The target is holo-[acyl-carrier-protein] synthase from a member of the Cyanobacteriota, an enzyme that attaches the phosphopantetheine arm of coenzyme A to acyl carrier protein. The sequence shown may be one domain of it.

Target sequence: MIIDIQRQIYQSLSKSQAQNLGVVGQGIYLVEIDKFQMLRNILGESFEQRCFTEGERGHSFSGTRRLQFFAGRWAAKEAVVKAMERSRIPENSWLEIEIPKKATGEPSVLLTGEVKTIAQQLGIKRWLLSISHTSSYAVASAIALSS

The binder is an antibody Fv, a heavy-chain variable domain paired with a light-chain one, each numbered straight through from its first residue.

Starting design: VH: QVQLQESGPGLVAPSQSLSITCTVSGFLDYLTLDNWVRQPPGKGLEWLGMIAELGIERYNSALKSRLSISKDNSKSQVFLKMNSLHTDDTARYYCARLEDLTRAYWGQGTTVTVSS VL: DIVLTQSPASLSASVGETVTITCRASGNAEKTLAWYQQKQGKSPQLLVYYGSRLADGVPSRFSGSGSGTQYSLKINSLQPDDFGSYYCQHYEPVFTFGGGTKLEIK

The two are predicted to dock like this:
């Protein structure tokens, strides 16, 4: 099901992008917020420290808003990894994928370290990223562009 | 079709160390928790510890000083080490992978006997 | 650490009966409780997670319920294949098993 959705989105984007934007890859990832909360509780405060940068953790959200925020950022990181093909990405590289907020309010992708090097080798120059959530799910879509 | 298989020493002397390897086959896209559980003959299940895909470790507090769990993702292996063995450590040792807290995959277990 | 107390420790029942196994937690478990079945000579298998959700492939005659410190596993219309041991497990922040309940055929 997720693979079929990704294929359909890719085909649709190719039709809508008559501009030849040079798509290197794409990924979509869905997070069930209740499962994310349970995993966070099991793994403890070190989970946030291992998966989210200081910049990402610096927002003073609490309760449900904090959970939704991090579920969305997690979905975005997973979508980025899928767009680069997970087999290429070193284990425990989550801090090298930051999802900061632009001044205009939308999320963006900032890569560092080995993940940045891999992205450069793949010819990735820019990212398109969208994040959305409901009370039960967070979803992210990432598109890697060569130009 | 995730499969797990434990490989251990069978017989170990008291005061020595136990090392068990869990080899995992099958590919998963979700965050996983890899657990070690033991069962002494005729007794219940005892959780020993776990290591997450992220490298975060948790241990049974009563056994923590003797346990070490590690993994090598390039070989799809999870390792258990237990020091200072006693005869009471005789048990069947299982590795188990928990996927998204909703699916659990267990090895067949390997029996370890601690005896002189 | 949360201690889990299962009752009864053993239970005899006939095929077709309905049985209930209980698990009491020493503190609030917040429905982070699972149930496992272990048949003689086999590895444990997950039956229930999140307190009440059935794992894939588990028959609907199994049901989990409870909240706070009190949890139950109910097995309707016992089948021959249901006999074995049952364990509750709490999994936050460390994992803990209950002492087990042995379900034997009468």
């Amino acid at each position: 099901m997720i693979i079929d959705i990704q294929r359909q989105i890719y085909q649709s984007l190719s039709k809508s992008q008559a501009q030849n934007l040079g798509v290197v890859g794409q990924g979509i990832y869905l997070v069930e917020i209740d499962k994310f909360q349970m995993l966070r509780n099991i793994l403890g405060e070190s989970f946030e420290q291992r998966c989210f940068t200081e910049g990402e953790r610096g927002h003073s959200f609490s309760g449900t808003r904090r959970l939704q925020f991090f579920a969305g950022r997690w979905a975005a990181k997973e979508a980025v990894v899928k767009a680069m093909e997970r087999s290429r990405i070193p284990e425990n590289s989550w801090l090298e994928i930051e999802i900061p907020k632009k001044a205009t309010g939308e999320p963006s992708v900032l890569l560092t370290g080995e993940v940045k090097t891999i992205a450069q080798q793949l010819g990735i120059k820019r990212w398109l990223l969208s994040i959305s959530h409901t009370s039960s799910y967070a979803v992210a879509s990432a598109i890697a562009l060569s130009s | 079709q995730v499969q797990l298989q434990e490989s251990g020493p069978g017989l170990v002397a008291p005061s020595q160390s136990l090392s068990i390897t869990c080899t995992v086959s099958g590919f998963l896209d979700y965050l996983t928790l890899d657990n070690w559980v033991r069962q002494p003959p005729g007794k219940g299940l005892e959780w020993l510890g776990m290591i997450a895909e992220l490298g975060i470790e948790r241990y049974n507090s009563a056994l923590k000083s003797r346990l070490s769990i590690s993994k090598d993702n390039s070989k799809s292996q999870v390792f258990l080490k237990m020091n200072s063995l006693h005869t009471d450590d005789t048990a069947r040792y299982y590795c188990a992978r928990l996927e998204d807290l909703t699916r659990a995959y267990w090895g067949q277990g390997t029996t370890v006997t601690v005896s002189s | 650490d949360i201690v889990l107390t299962q009752s009864p420790a053993s239970l005899s029942a006939s095929v077709g009966e309905t049985v209930t196994i209980t698990c009491r937690a020493s503190g609030n478990a917040e429905k982070t409780l699972a149930w496992y079945q272990q048949k003689q000579g086999k590895s444990p298998q997950l039956l229930v997670y999140y307190g009440s959700r059935l794992a894939d492939g588990v028959p609907s005659r199994f049901s989990g319920s409870g909240s706070g410190t009190q949890y139950s596993l109910k097995i309707n219309s016992l089948q021959p294949d249901d006999f074995g041991s049952y364990y509750c497990q709490h999994y936050e922040p460390v994992f803990t098993f209950g002492g087990g309940t042995k379900l034997e055929i009468k």

The site is mostly helical. M38, L39, I42, L43, F47, C51, W74 and W94 gave it a greasy core, ringed by charge: K35, R50 and R86 positive, E32 and E91 negative. In the starting design, heavy-chain L31, L33, L54, I56 and L101 covered the core, while heavy-chain E53 paired with R86 and light-chain R53 with E32.

Swaps were made on the template, meaning the best design so far. Complexes and verdicts alike came from computation; nothing here was measured at the bench.

## Heavy-chain G55R

G55 sat in CDR-H2, with only slight contact to the target's R50 and N92. This mutant replaced it with a long, positively charged arginine.

It came out far behind in the prediction, so the template stood. The model no longer settled on a dependable placement, leaving no new contacts to read. A plausible reason is like charge, since the arginine arrived beside the target's own R50.

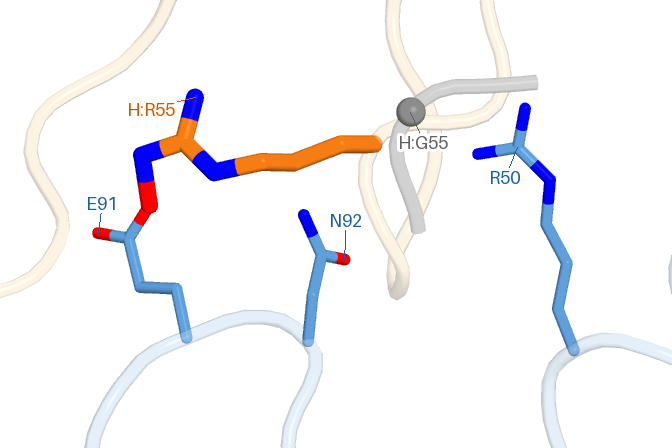
Heavy-chain G55R near target R50, E91 and N92, with the old side chain in gray, the new one in orange and the target in blue. Only one of the repeated predictions is pictured each time, with dashes for its possible hydrogen bonds; only those that persist from model to model count as bonds in the text.

## Heavy-chain L101W

L101, in CDR-H3, lay against the target's M38, L39 and I42, in the middle of the greasy core. The swap kept the position apolar but made it much larger.

The prediction was strongly harmful, and the template was kept. Again the binder had no trustworthy pose. Tryptophan suits greasy surfaces in general, so size is the likelier problem: the space that held leucine may not have admitted a double ring.

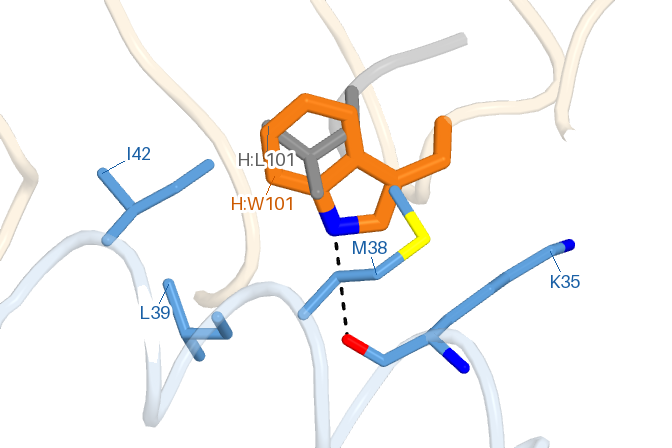
Heavy-chain L101W with target K35, M38, L39 and I42.

## Heavy-chain R58Y and L101Q

In CDR-H2, the side chain of R58 hydrogen-bonded to the backbone of the target's I42 and L43 and also lay on L43. This mutant made it tyrosine, and turned L101 into polar glutamine.

Affinity was expected to drop sharply, and the template did not change. No reliable interface was modelled. Glutamine is a poor match for M38, L39 and I42, but with two swaps made together the blame cannot be divided.

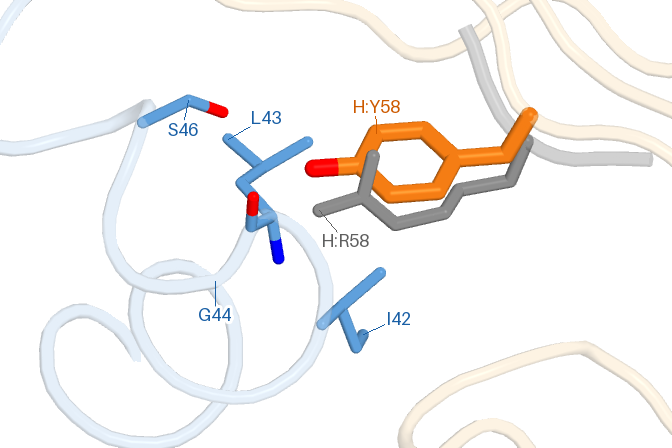
Heavy-chain R58Y, laid onto the earlier design's pose, with target I42, L43, G44 and S46.

## Heavy-chain E53H, G55V and L101M, with light-chain Y91V

Heavy-chain E53, in CDR-H2, held a salt bridge with the target's R86. Light-chain Y91, in CDR-L3, only grazed M38 and I42. Four swaps went in at once: E53H, G55V and L101M on the heavy chain, Y91V on the light.

This mutant came out behind, and the template held. H53 made only slight contact with R86, V55 did no more at R50, and M101 kept M38 and I42 but let go of L39. Light-chain V91 did settle on I42. Losing the charge pair at R86 probably hurt, though the other swaps may have contributed.

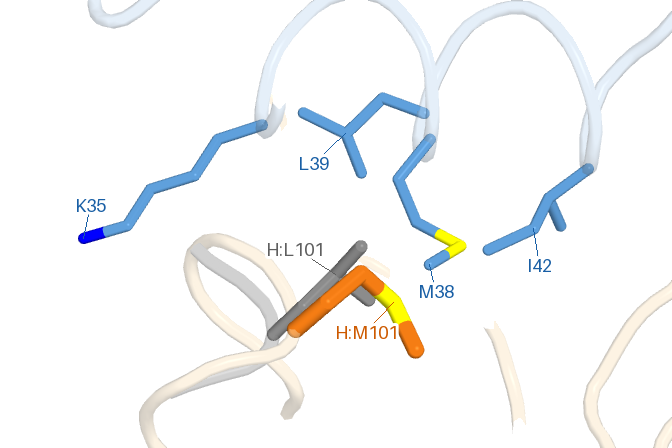
Heavy-chain L101M with target K35, M38, L39 and I42.

## Heavy-chain L31F with light-chain Y91F

Heavy-chain L31, in CDR-H1, rested on the target's L39. Light-chain Y91 still made only glancing contact with M38 and I42. Both became phenylalanine.

The pair was predicted to be helpful, and this mutant became the template. F31 now reached L39, L43 and W74, and light-chain F91 packed against I42. Heavy-chain K71, in the framework, also picked up a salt bridge with the target's E91. Broader aromatic cover over greasy residues is the likely gain, although the two swaps were not separated.

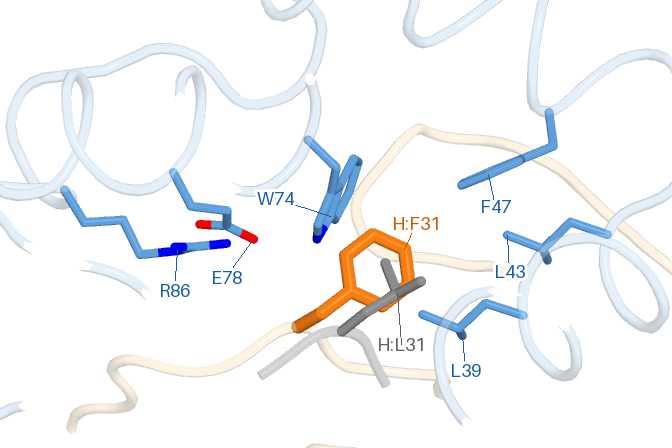
Heavy-chain L31F with target L39, L43, F47, W74, E78 and R86.

## Heavy-chain I56S

I56, in CDR-H2, packed against the target's L43, F47 and R50. The swap put a small, polar serine there.

It was predicted to be badly harmful, and the template stayed put. S56 kept only faint contact with L43 and R50, and F31 lost its hold on L43. Serine probably offered too little greasy surface for this part of the core.

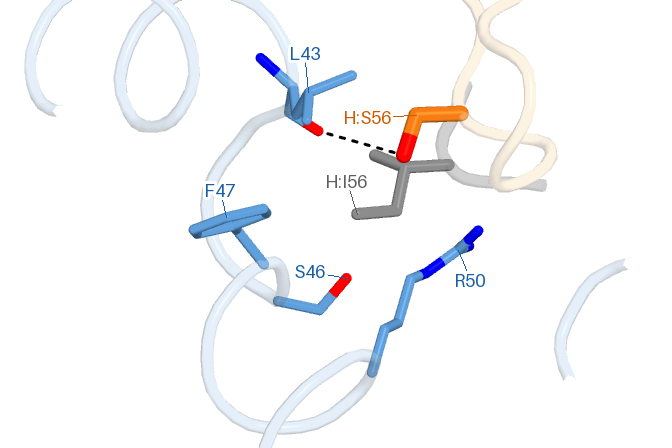
Heavy-chain I56S with target L43, S46, F47 and R50.

## Heavy-chain D100N and T102K, with light-chain T32I and F91Y

Heavy-chain D100, in CDR-H3, formed a salt bridge with the target's K35, and T102 lay close to the same lysine. On the light chain, T32 in CDR-L1 packed on M38 and F91 on I42. The mutant carried D100N, T102K, T32I and F91Y.

It fell far behind, so the template survived. The model gave no firm placement for the binder. Bringing a second lysine up to K35 may have been part of the trouble, but four simultaneous swaps prove nothing about any one.

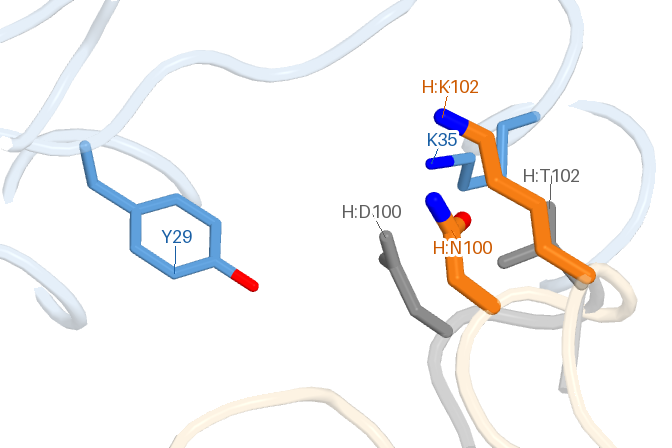
Heavy-chain D100N and T102K, laid onto the earlier design's pose, with target Y29 and K35.

## Heavy-chain A52M and E53Y

Both residues sat in CDR-H2. A52 packed on the target's L43, while E53 paired with R86 and also touched E91. The swaps brought in a longer apolar chain and a neutral aromatic one.

Affinity was expected to fall a long way, and the template was retained. M52 still covered L43, and Y53 even hydrogen-bonded to R86 and lay on W94. Elsewhere, F31 lost L43 and light-chain E92 lost its hydrogen bond to N41. Tyrosine carries no negative charge to balance R86, which may explain part of the drop.

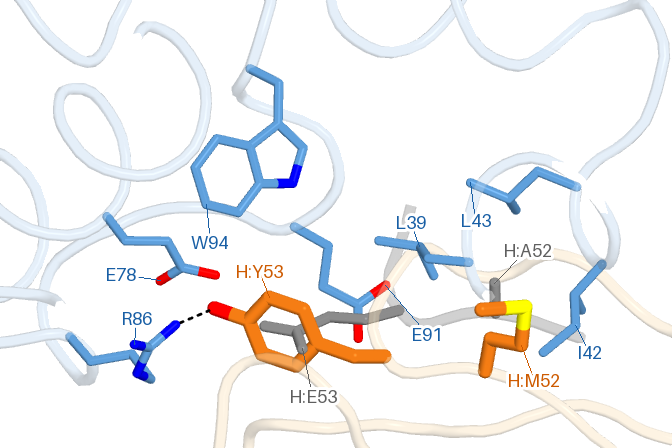
Heavy-chain E53Y and A52M with target L39, I42, L43, E78, R86, E91 and W94.

## Heavy-chain G55K with light-chain F91G

Heavy-chain G55 remained a light neighbour of the target's R50 and N92, and light-chain F91 packed on I42. One gained a charged chain; the other lost its side chain altogether.

The mutant came out behind, and the template was unchanged. K55 made only passing contact with R50, E91 and N92, light-chain G91 hardly met I42, and the K71 salt bridge with E91 disappeared. Glycine at light-chain 91 had no ring to offer I42, a likely but unproven part of the cost.

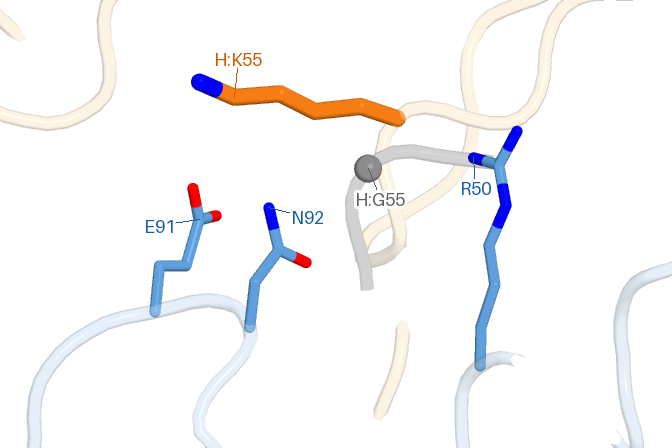
Heavy-chain G55K with target R50, E91 and N92.

## Heavy-chain L54I

L54, in CDR-H2, lay on the target's F47, W74 and W94. This single swap kept the size and greasiness and changed only the branching.

It came out ahead, and the I54 mutant took over as the template. I54 packed on F47, C51 and N92, its backbone hydrogen-bonded to the target's R50, and neighbouring I56 added contact with S46. Contacts with both tryptophans were given up, however, so the contacts only partly account for the gain.

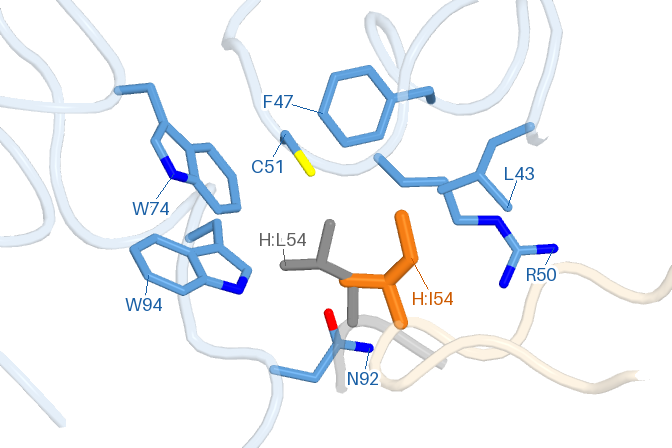
Heavy-chain L54I with target L43, F47, R50, C51, W74, N92 and W94.

## Heavy-chain A52S, with light-chain Y50R, E92G and P93Q

Heavy-chain A52 packed on the target's L43. Light-chain Y50, in CDR-L2, lay on M38; in CDR-L3, E92 hydrogen-bonded to N41 and P93 brushed N41 and I42. The swaps were A52S, Y50R, E92G and P93Q.

This combination was expected to enhance affinity, and it became the template. Light-chain R50 kept M38 and formed a salt bridge with the target's E32. S52 and G92 made less contact than their predecessors, and Q93 stayed peripheral. The new charge pair is the most natural explanation, though no swap was tested alone.

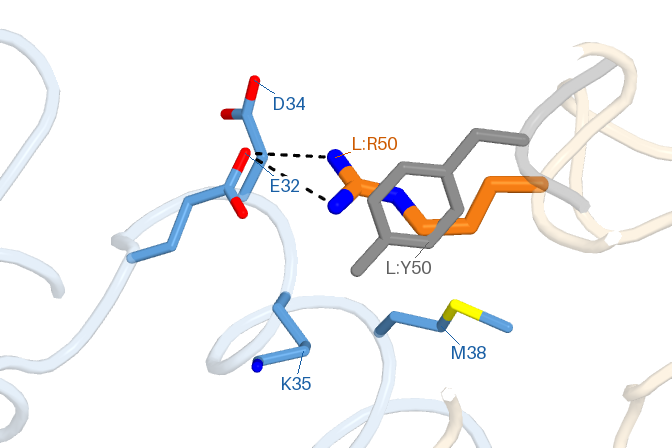
Light-chain Y50R with target E32, D34, K35 and M38.

## Heavy-chain S52T, E53R and I54V, with light-chain G92K

On the heavy chain, S52 skimmed the target's L43, E53 bridged to R86, and I54 packed on F47, R50, C51 and N92. Light-chain G92 barely met I42. All four were replaced, giving T52, R53, V54 and light-chain K92.

The mutant was predicted to be harmful, and the template held its place. The whole pose shifted. R53 found the target's E78 but sat near R86, T52 and V54 packed well, and K92 found no lasting partner. F31 lost L43 and W74. Like charge at R86 is a reasonable suspect.

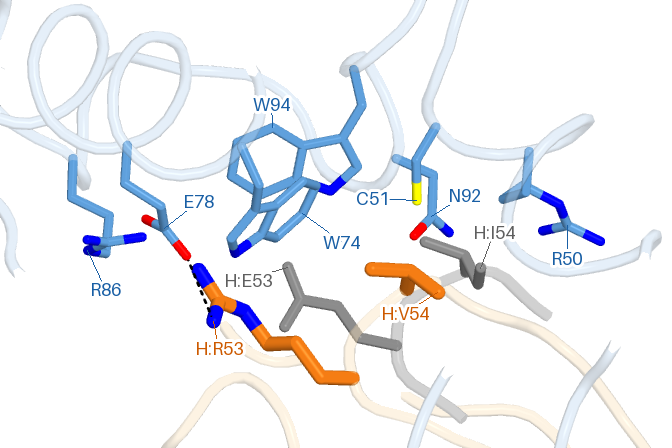
Heavy-chain I54V and E53R with target R50, C51, W74, E78, R86, N92 and W94.

## Heavy-chain D100N

D100 still held its salt bridge with the target's K35. Here it alone became asparagine, of similar size but neutral.

The swap was predicted to be harmless, neither better nor worse, so the template was not replaced. N100 made only light contact with Y29 and K35. The lost charge pair seems to have been worth little in this setting.

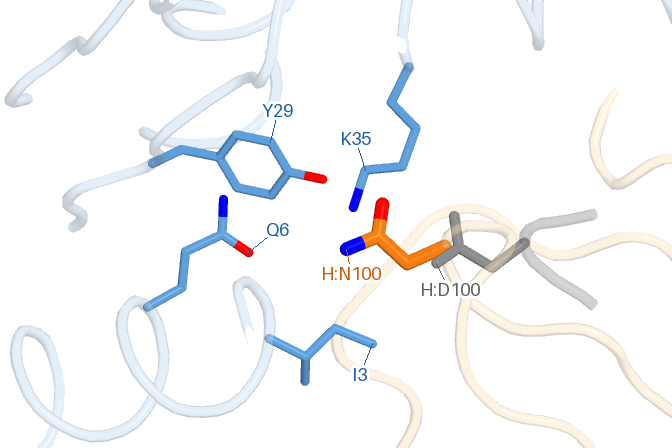
Heavy-chain D100N with target I3, Q6, Y29 and K35.

## Heavy-chain S52L and I54Y, with light-chain R50K and Q93Y

Heavy-chain S52 touched L43 lightly, and I54 sat on F47, R50, C51 and N92. Light-chain R50 paired with the target's E32, and Q93 grazed N41, I42 and G44. The mutant carried S52L, I54Y, R50K and Q93Y.

It came out far behind, leaving the template alone. No believable pose emerged. Tyrosine at heavy-chain 54 may have been too bulky for a spot that held isoleucine, but the four swaps cannot be untangled.

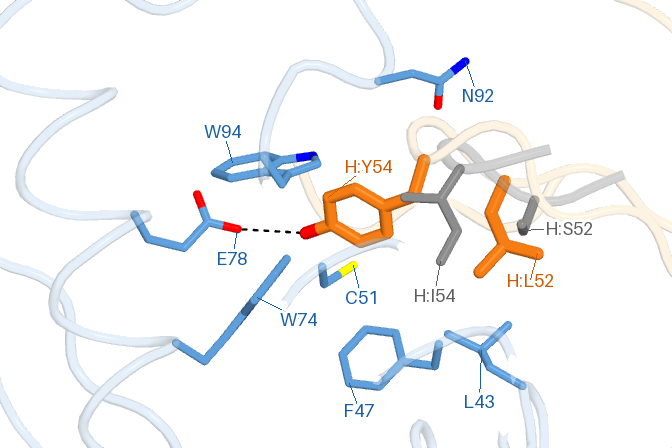
Heavy-chain I54Y and S52L with target L43, F47, C51, W74, E78, N92 and W94.

## Heavy-chain D100N and T102E

D100 bridged to the target's K35, and T102 barely reached it. The two swaps removed a negative charge at one position and added one at the other.

The prediction showed no real difference, and the template carried on. E102 now made the salt bridge with K35, while N100 only brushed Y29 and K35. One acid had apparently stood in for the other.

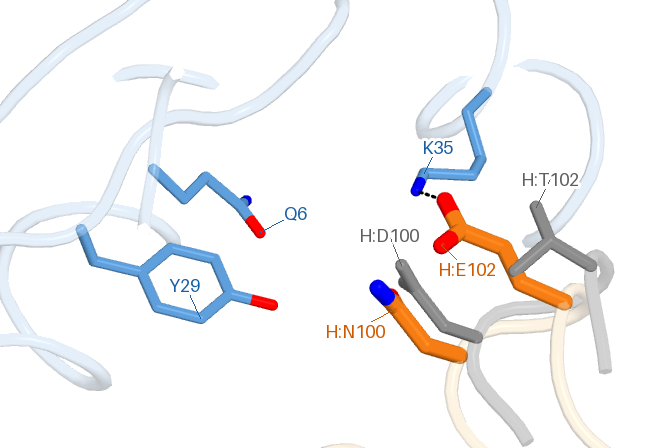
Heavy-chain D100N and T102E with target Q6, Y29 and K35.

## Heavy-chain T102E

This time T102, with its faint contact to the target's K35, was changed alone, and D100 stayed.

The mutant ended level with the template, which was kept. E102 formed a salt bridge with K35, and light-chain R50 came to rest on the same lysine. A second acid near K35 evidently brought no predicted benefit.

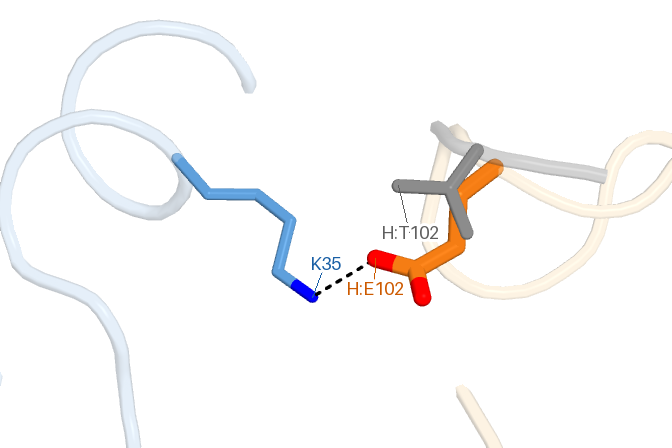
Heavy-chain T102E with target K35.

## Heavy-chain L28I and F31D, with light-chain E30Q and G92F

In CDR-H1, L28 skimmed the target's R86 and F31 packed on L39, L43 and W74. Light-chain E30, in CDR-L1, had no steady partner, and G92 barely met I42. The swaps were L28I, F31D, E30Q and G92F.

Affinity was expected to fall steeply, and the template remained. D31 kept L39 but lost L43 and W74, and it sat near the target's E78. Light-chain F92 only grazed N41. An acid replacing an aromatic ring, close to another acid, probably did much of the damage.

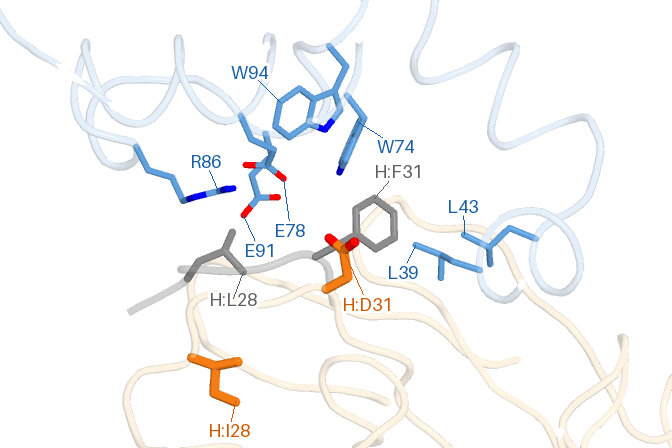
Heavy-chain F31D and L28I with target L39, L43, W74, E78, R86, E91 and W94.

## Where the template ended up

The best design was the one carrying heavy-chain L31F, A52S and L54I with light-chain Y50R, Y91F, E92G and P93Q. It was predicted to be far better than the start, with a confidently modelled interface.

Final design: VH: QVQLQESGPGLVAPSQSLSITCTVSGFLDYFTLDNWVRQPPGKGLEWLGMISEIGIERYNSALKSRLSISKDNSKSQVFLKMNSLHTDDTARYYCARLEDLTRAYWGQGTTVTVSS VL: DIVLTQSPASLSASVGETVTITCRASGNAEKTLAWYQQKQGKSPQLLVYRGSRLADGVPSRFSGSGSGTQYSLKINSLQPDDFGSYYCQHFGQVFTFGGGTKLEIK

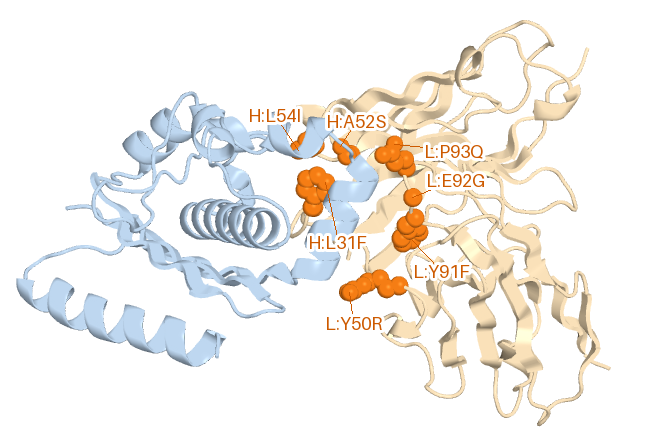
The whole final complex, target in pale blue and binder in pale orange, with side chains that differ from the start as orange spheres.

## What this target wants from a binder

The predictions favored a greasy heavy-chain centre of limited bulk. Isoleucine at 56 and leucine at 101 had the clearest support, because serine and tryptophan there failed as single swaps. Isoleucine at 54 beat leucine on its own; tyrosine there appeared only in a failed group. At 31, phenylalanine arrived in a helpful pair and aspartate in a harmful group, which favors an aromatic ring over L39, L43 and W74.

Charge should complement the rim. Glutamate at heavy-chain 53 faced R86, and every group that replaced it fell behind. Light-chain arginine at 50 suited E32, though it came in with other swaps. Near K35, heavy-chain 100 and 102 were forgiving: losing or adding an acid changed little, while lysine at 102 appeared only in a failed group.

Heavy-chain 55 was best left as glycine. Arginine failed there alone, and lysine and valine sat in losing groups. Phenylalanine at light-chain 91 looked favorable, with less certainty. The things to avoid, then, are positive charge beside R50 or R86, polar residues in the greasy core, and oversized rings where leucine or isoleucine already fits.